Q: How can a small protein grip a surface where greasy leucines sit among charged side chains and an exposed stretch of backbone? That is the problem posed by this site on a peptidase A2 domain-containing protein from Candidatus Blackburnbacteria.

The target is: MNFPYLVLPGGSLTPRPLLPVTYKYKDYTTKDVLALVDSGADYSFASLRMALELGIKLKGKKQIPIRGFSGSVTECFPEQLFIRIAGREVLTTIYFGGPLTHEFIPIIGQETFFDKAKITFERYKQAFSVEWRNKPSKRK

The starting minibinder, 79 residues long, is: GEDELLRFLVEVMQEDLGYDGGLSSEELFQELQRMANSPEGKEVIMELFQIAIRHVPDPEKRARVEKAAAEQAKEFAAQ

Computed backbone of the complex, before any changes:
């Protein structure tokens, strides 16, 4: 599957590899949300507002400190949920944190999407592609 | 007033939505007050009201949230 790089409104003018993603937790599924495909991120991240939209209860959950490239630390709440990305549904852990504002876009990191697909970035064409690995064999 | 509406939203976020971003009730209230000073922050506040309407289980409290959301929208429109 081939996808264009996109420019986010109101921010950086740099085109970025963004994919529409839906997030599903229990009985709620979000609409398509553009998420950054980020090979430099160990984990996947989303806003606390998305956690609230999904109905995830944060009270009593343990916060996990996550260190970014610069050494800055963000306290995050991990939760497992299904995402639909590039035509497939994947069980993944999302780390929820950051401010309540709309300016924080979700990130899709190394775990789990990059384990399941060959992703080719061709920035000079402002395009990237996703090729899923072979489906699991039938069990007999 | 608007302060009362935002304090009610804080209550709902913490008690019914299970929000815990590491902030006390007063700190969260002050954050919402700061957000109310920009068009972008006002949109977030209105979205939080809609999330609350979706997830508050008690019908009586949900009706109170709906009323508060409508009143907050009027307050923002008057600014």
């Amino acid at each position: 599957m081939n996808f264009p790089y996109l420019v986010l409104p109101g921010g950086s003018l740099t085109p970025r590899p963004l994919l529409p993603v839906t997030y599903k937790y229990k009985d709620y599924t979000t609409k398509d949300v553009l998420a950054l495909v980020d090979s430099g991120a160990d984990y996947s991240f989303a806003s606390l507002r998305m956690a609230l939209e999904l109905g995830i209860k944060l009270k009593g959950k343990k916060q996990i400190p996550i260190r970014g490239f610069s050494g800055s630390v963000t306290e995050c709440f991990p939760e497992q949920l299904f995402i639909r990305i590039a035509g497939r549904e994947v069980l993944t852990t999302i780390y929820f944190g950051g401010p309540l504002t709309h300016e924080f876009i979700p990130i899709i990191g190394q775990e789990t999407f990059f384990d399941k697909a060959k992703i080719t970035f061709e920035r000079y064409k402002q395009a990237f592609s996703v090729e899923w690995r072979n489906k699991p064999s039938k069990r007999k | 007033g608007e302060d009362e509406l935002l304090r009610f939203l804080v209550e709902v976020m913490q008690e019914d939505l299970g929000y815990d971003g590491g902030l006390s009730s007063e700190e969260l209230f002050q954050e919402l007050q700061r957000m109310a000073n920009s068009p972008e922050g006002k949109e977030v506040i209105m979205e939080l009201f809609q999330i609350a309407i979706r997830h508050v289980p008690d019908p009586e409290k949900r009706a109170r949230v709906e009323k508060a959301a409508a009143e907050q929208a009027k307050e923002f429109a008057a600014q």

A: Burying nonpolar surface is favorable, but polar groups that give up water need new partners, so a binder has to balance the two. Every structure and outcome here is a computed prediction, with no experiment to confirm it. Each design is built on the current lead, the best so far, and compared with it.

Q: What does Q14N+P57K do to the starting design?

A: It is expected to help, and becomes the current lead. In binder helix 1, Q14 has no steady contact, whereas the shorter N14 grazes target K59. Binder loop position 57 stays unengaged, and binder Y19 gains packing on target L58. Neither mutation can be credited alone.

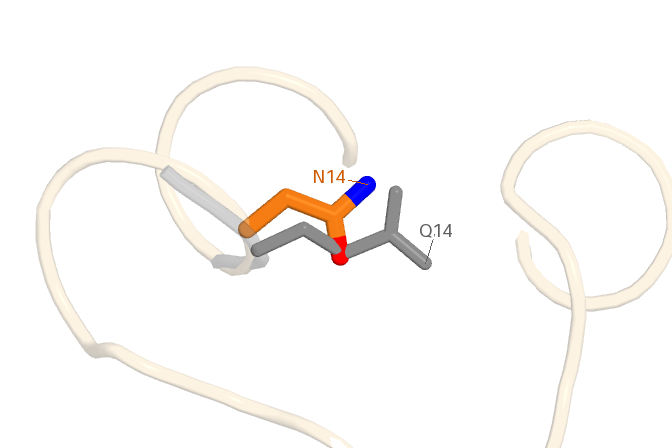
Q14N is shown with the old side chain gray and the new one orange; target residues, blue in these close-ups, are too distant to draw. These views use one predicted model apiece and draw its polar contacts as dashes; a bond that most other predictions lack is treated as absent in the text.

Q: What about M13W+M35E?

A: This pair is predicted to weaken binding greatly. Binder M13, in helix 1, brushes target L52 and L100, while M35, in helix 2, rests on target T101. The variant has no reliable bound arrangement, so crowding by tryptophan or a badly placed charge remains a guess.

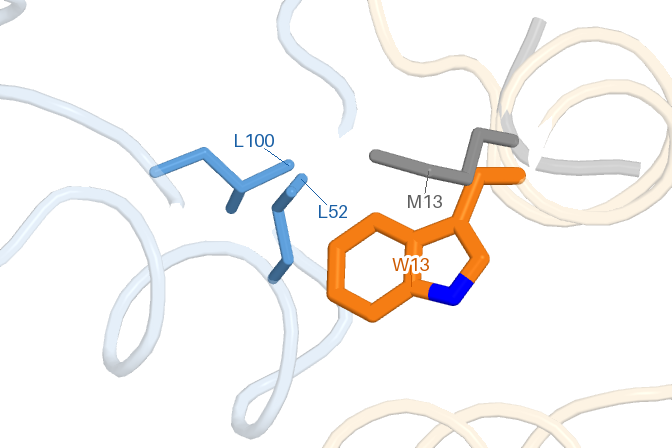
M13W is shown with target L52 and L100.

Q: And E47Y+L48Y, in helix 3?

A: That is expected to hurt badly. Binder E47 forms a salt bridge with target R49, and binder L48 lightly touches target L52 and L100. Two tyrosines remove the charge and add bulk, either of which may matter, but the variant cannot be placed with confidence.

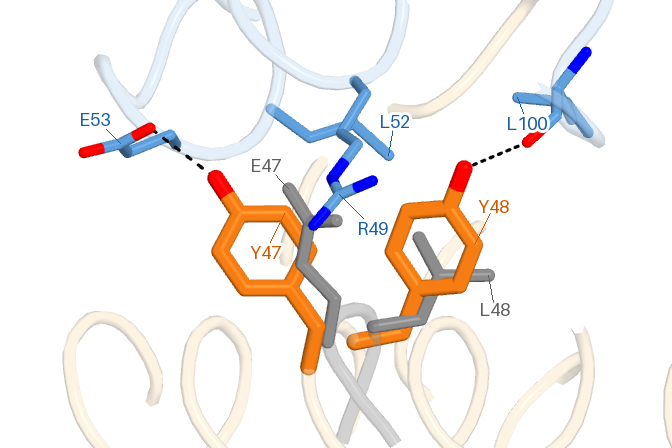
E47Y+L48Y is shown with target R49, L52, E53 and L100.

Q: How does E66I fare?

A: It is predicted to strengthen binding and is carried forward. This helix 4 position has no steady target contact with either side chain. Elsewhere, binder N14 now packs against target K59 and hydrogen bonds to it, including through backbone. The contacts do not explain how the mutation brings this about.

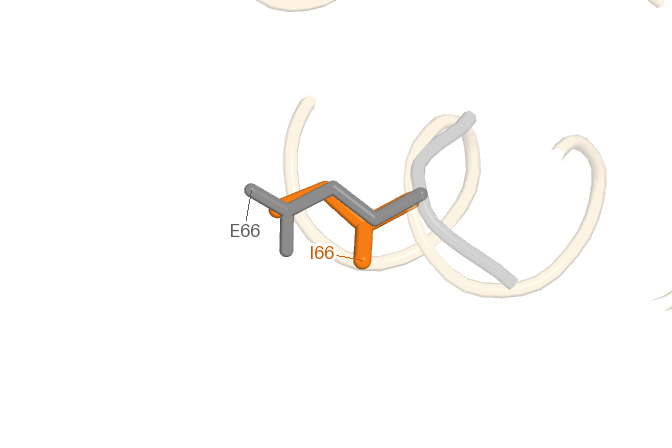
E66I is shown with no target residue near enough to draw.

Q: What happens with I51Y+R54F?

A: Binding is predicted to weaken sharply. In binder helix 3, I51 lies against target L52 and E53, and R54 against target Y28. With both replaced, no dependable complex emerges. The rigid rings may fit poorly here, though there are no new contacts to confirm it.

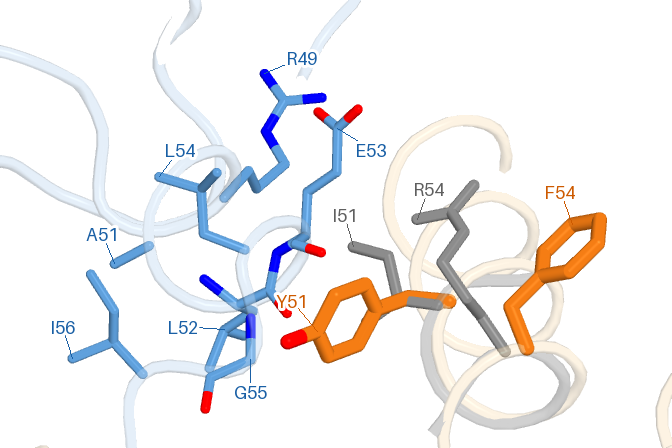
I51Y+R54F is laid onto the earlier design's pose, with target residues including R49, L52, E53 and G55.

Q: What about Y19W+R54K?

A: It is expected to hurt. In the loop after binder helix 1, W19 covers target L48, L52, L58 and L100 just as tyrosine does, and binder K54 still meets target Y28. However, binder N14 loses part of its hold on target K59, and binder H55 leaves target G55. The larger ring may shift its neighbors.

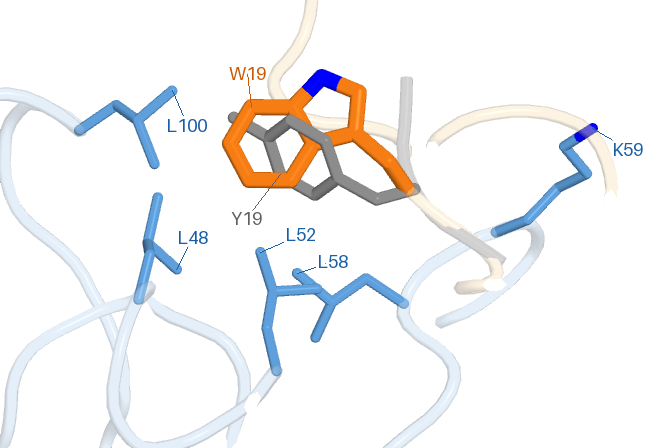
Y19W is shown with target L48, L52, L58, K59 and L100.

Q: And L23E+M35S?

A: This design is predicted to strengthen binding and becomes the current lead. Binder loop position 23 makes no steady contact before or after. M35 by now reaches target L100 and T101, while the small serine keeps only T101. Binder E31 gains packing and a hydrogen bond with T101, and binder E47 settles against target R49, although N14 loosens its hold on target K59. Perhaps serine lets helix 2 seat differently, but L23E could also contribute.

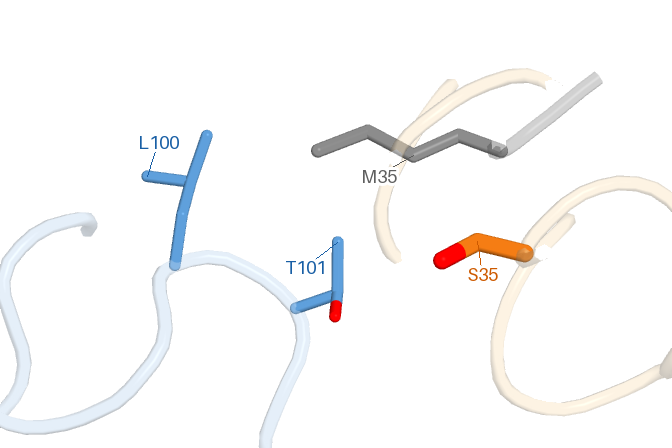
M35S is shown with target L100 and T101.

Q: What does Y19R+G21N do in the loop?

A: The pair is expected to hurt. Binder Y19 spans target L52, L58 and L100, but arginine retains only L100. Binder N21 reaches target L48 and F77, which glycine does not, while the backbone hydrogen bond between binder N14 and target K59 disappears. A charged side chain probably covers leucines less well than an aromatic ring.

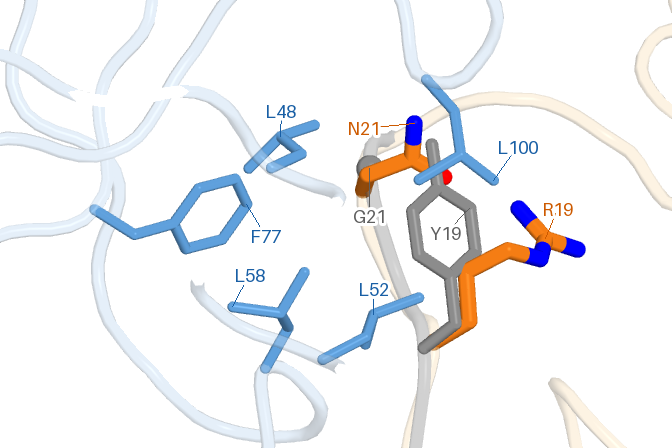
Y19R+G21N is shown with target L48, L52, L58, F77 and L100.

Q: How about L17W+G18R?

A: It is predicted to weaken binding considerably. At the end of binder helix 1, W17 leans on target L52, which leucine only skims. In the loop, G18 makes backbone-to-backbone hydrogen bonds with target L58 and K59. Arginine keeps only the K59 link and brings positive charge near target K57. Binder N14 and D16 lose backbone hydrogen bonds too, suggesting that the whole segment is disturbed.

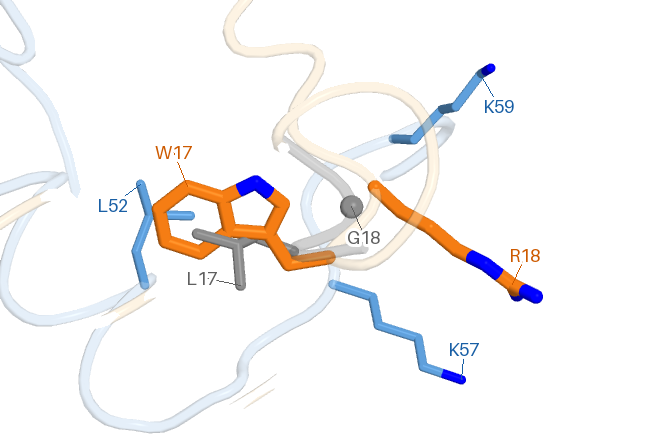
L17W+G18R is shown with target L52, K57 and K59.

Q: What comes of E31N+I51T?

A: This is expected to hurt a great deal. In binder helix 2, E31 packs and hydrogen bonds with target T101, which the shorter asparagine hardly reaches. Binder T51 keeps target L52 but loses E53. Both mutations shrink a side chain, plausibly leaving the interface underfilled.

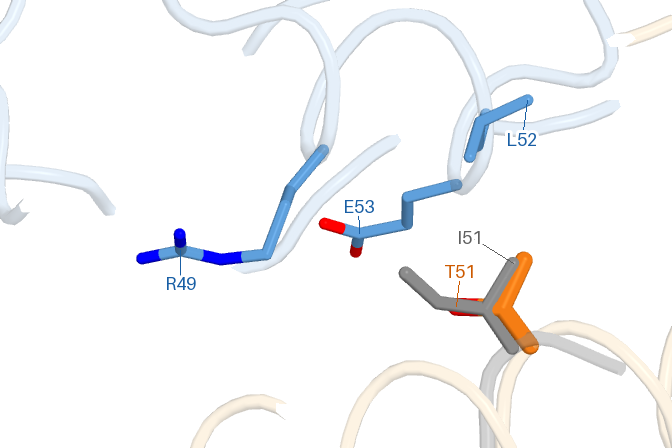
I51T is shown with target R49, L52 and E53.

Q: And E2M+E31L?

A: Predicted binding is about unchanged, so the current lead stays. Position 2, in binder helix 1, has no steady contact either way. Binder L31 still rests on target T101 without the hydrogen bond, which suggests that reach matters more here than polarity. Binder S35 also leaves T101, and binder R54 loses its hydrogen bond to target Y28, with little net effect.

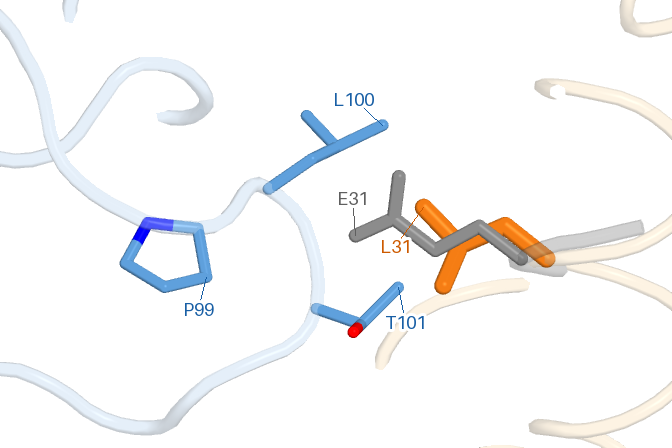
E31L is shown with target P99, L100 and T101.

Q: What about G18N+I51Y?

A: Together they are predicted to weaken binding severely. Binder N18 preserves the backbone bonds to target L58 and K59 and adds packing on target K57. Binder Y51 adds target R49 to L52 and E53. Yet binder D16 loses its backbone bond to target K57, and binder E47 its packing on R49. The larger side chains may gain contacts at their neighbors' expense.

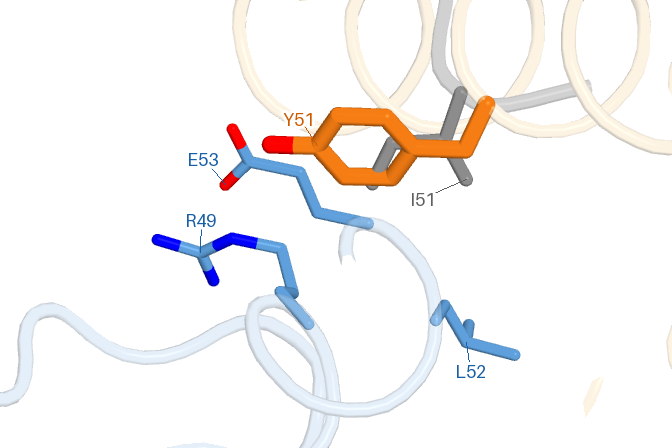
I51Y is shown with target R49, L52 and E53.

Q: How does E31D+L48F fare?

A: It is expected to hurt. Binder L48 sits against target R49 and L100, and phenylalanine adds L52. Meanwhile, binder D31 scarcely touches target T101, losing glutamate's hydrogen bond, and binder S35 and V44 lose T101 as well. The shorter acid, the bigger ring or both could be responsible.

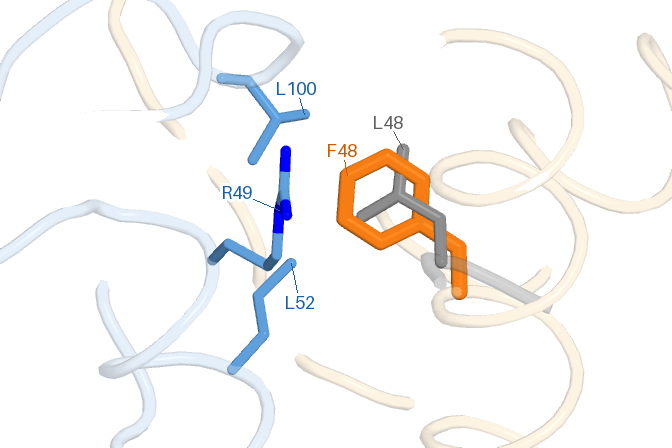
L48F is shown with target R49, L52 and L100.

Q: What does L17M+H55F do?

A: This design is predicted to weaken binding. In binder helix 3, H55 hydrogen bonds to the backbone of target L52 and E53. Phenylalanine has no polar side-chain atoms for that job and lies against target G55 instead. Binder M17 packs more fully on target L52, and binder R54 trades its hydrogen bond with target Y28 for one to the E53 backbone, while binder D16 loses its bond to target K57. The polar losses probably outweigh the gains.

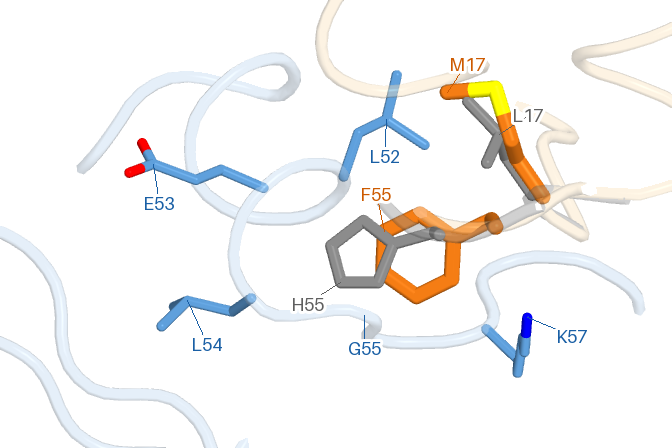
L17M+H55F is shown with target L52, E53, L54, G55 and K57.

Q: And L28F?

A: On its own, it is expected to hurt substantially. In binder helix 2, leucine just grazes target L100, while phenylalanine packs against it. Binder N14 gains a hydrogen bond to target K59, but binder S35 and E47 lose packing on target T101 and R49, respectively. The ring may act as a wedge between the surfaces.

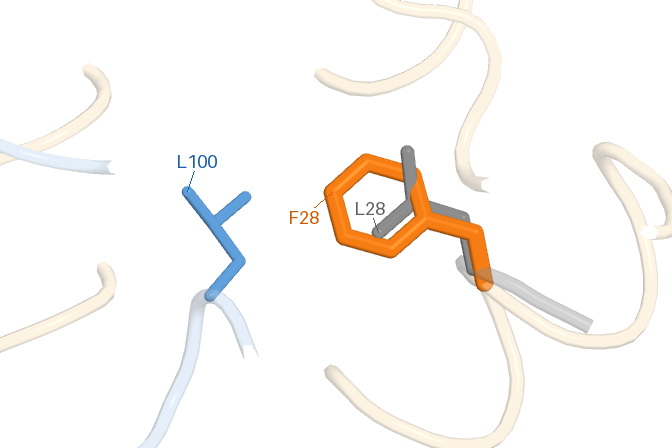
L28F is shown with target L100.

Q: What happens with D20E+E47A?

A: Binding is predicted to weaken. In the binder loop, the longer E20 keeps aspartate's contact with target K59 and adds a hydrogen bond to the backbone of target G60. Binder A47 barely reaches target R49 and cannot form the salt bridge. That loss is a likely cause, although binder R54 and H55 also give up contacts.

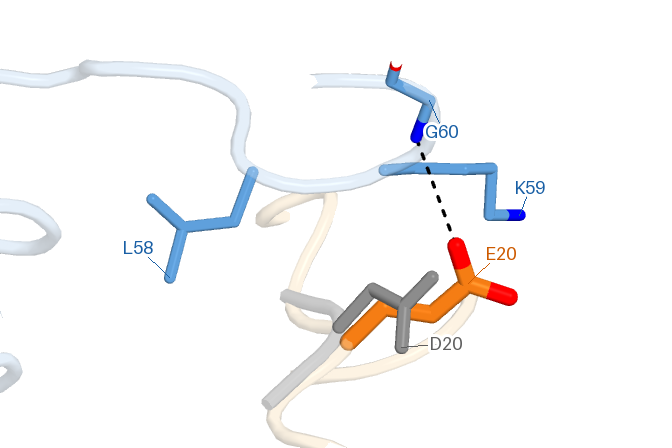
D20E is shown with target L58, K59 and G60.

Q: What about G18I+D20V?

A: It is expected to hurt greatly. Binder V20 still lies against target K59. Binder I18 packs against target K57 and K59 but loses glycine's backbone bond to L58, and binder N14 loses its own to K59. A branched residue may resist the backbone shape that glycine adopts easily.

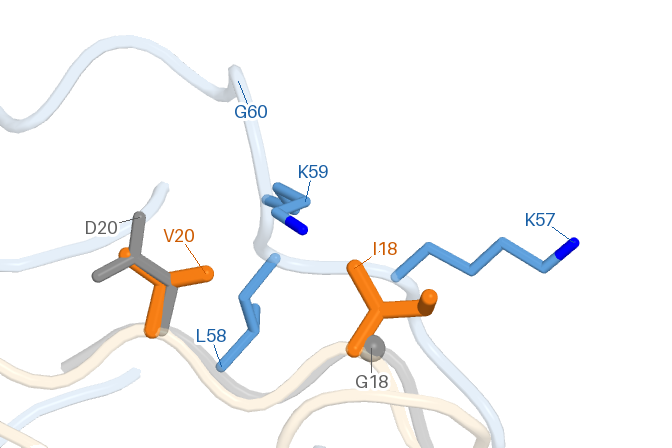
G18I+D20V is shown with target K57, L58, K59 and G60.

Q: Which design is best overall?

A: The one carrying Q14N+L23E+M35S+P57K+E66I. Together these mutations are predicted to strengthen binding greatly over the start, with a confidently modelled interface.

Its sequence is: GEDELLRFLVEVMNEDLGYDGGESSEELFQELQRSANSPEGKEVIMELFQIAIRHVKDPEKRARVIKAAAEQAKEFAAQ

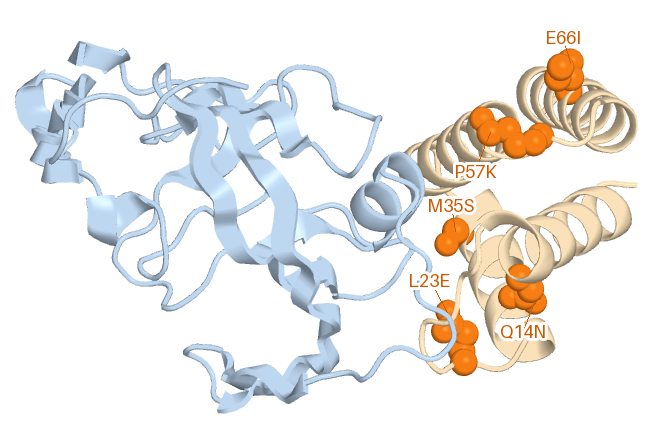
The final complex is shown with the target pale blue, the binder pale orange and side chains that differ from the start as orange spheres.

Q: What does this target want from a binder?

A: The predictions favor backbone hydrogen bonds from binder N14, D16 and G18 to the target loop spanning K57 to K59. Glycine looks best at 18, since every design replacing it fares far worse. Beside it, an aromatic residue at binder position 19, preferably tyrosine, covers target L52, L58 and L100.

In binder helix 3, they favor an acid at 47 for target R49, moderately sized aliphatic side chains at 44, 48 and 51, arginine at 54 against target Y28, and a hydrogen-bonding residue at 55 for the backbone of target L52 and E53. Facing target T101, they favor a small serine at binder position 35 and the reach of glutamate or leucine at 31.

Most mutations come in pairs, so these preferences are inferences. The clearest thing to avoid is phenylalanine at binder position 28. The predictions also disfavor aromatic rings at binder positions 48 and 51 and positive charge at 18 or 19, and they repeatedly disfavor added bulk that gains one contact while displacing others.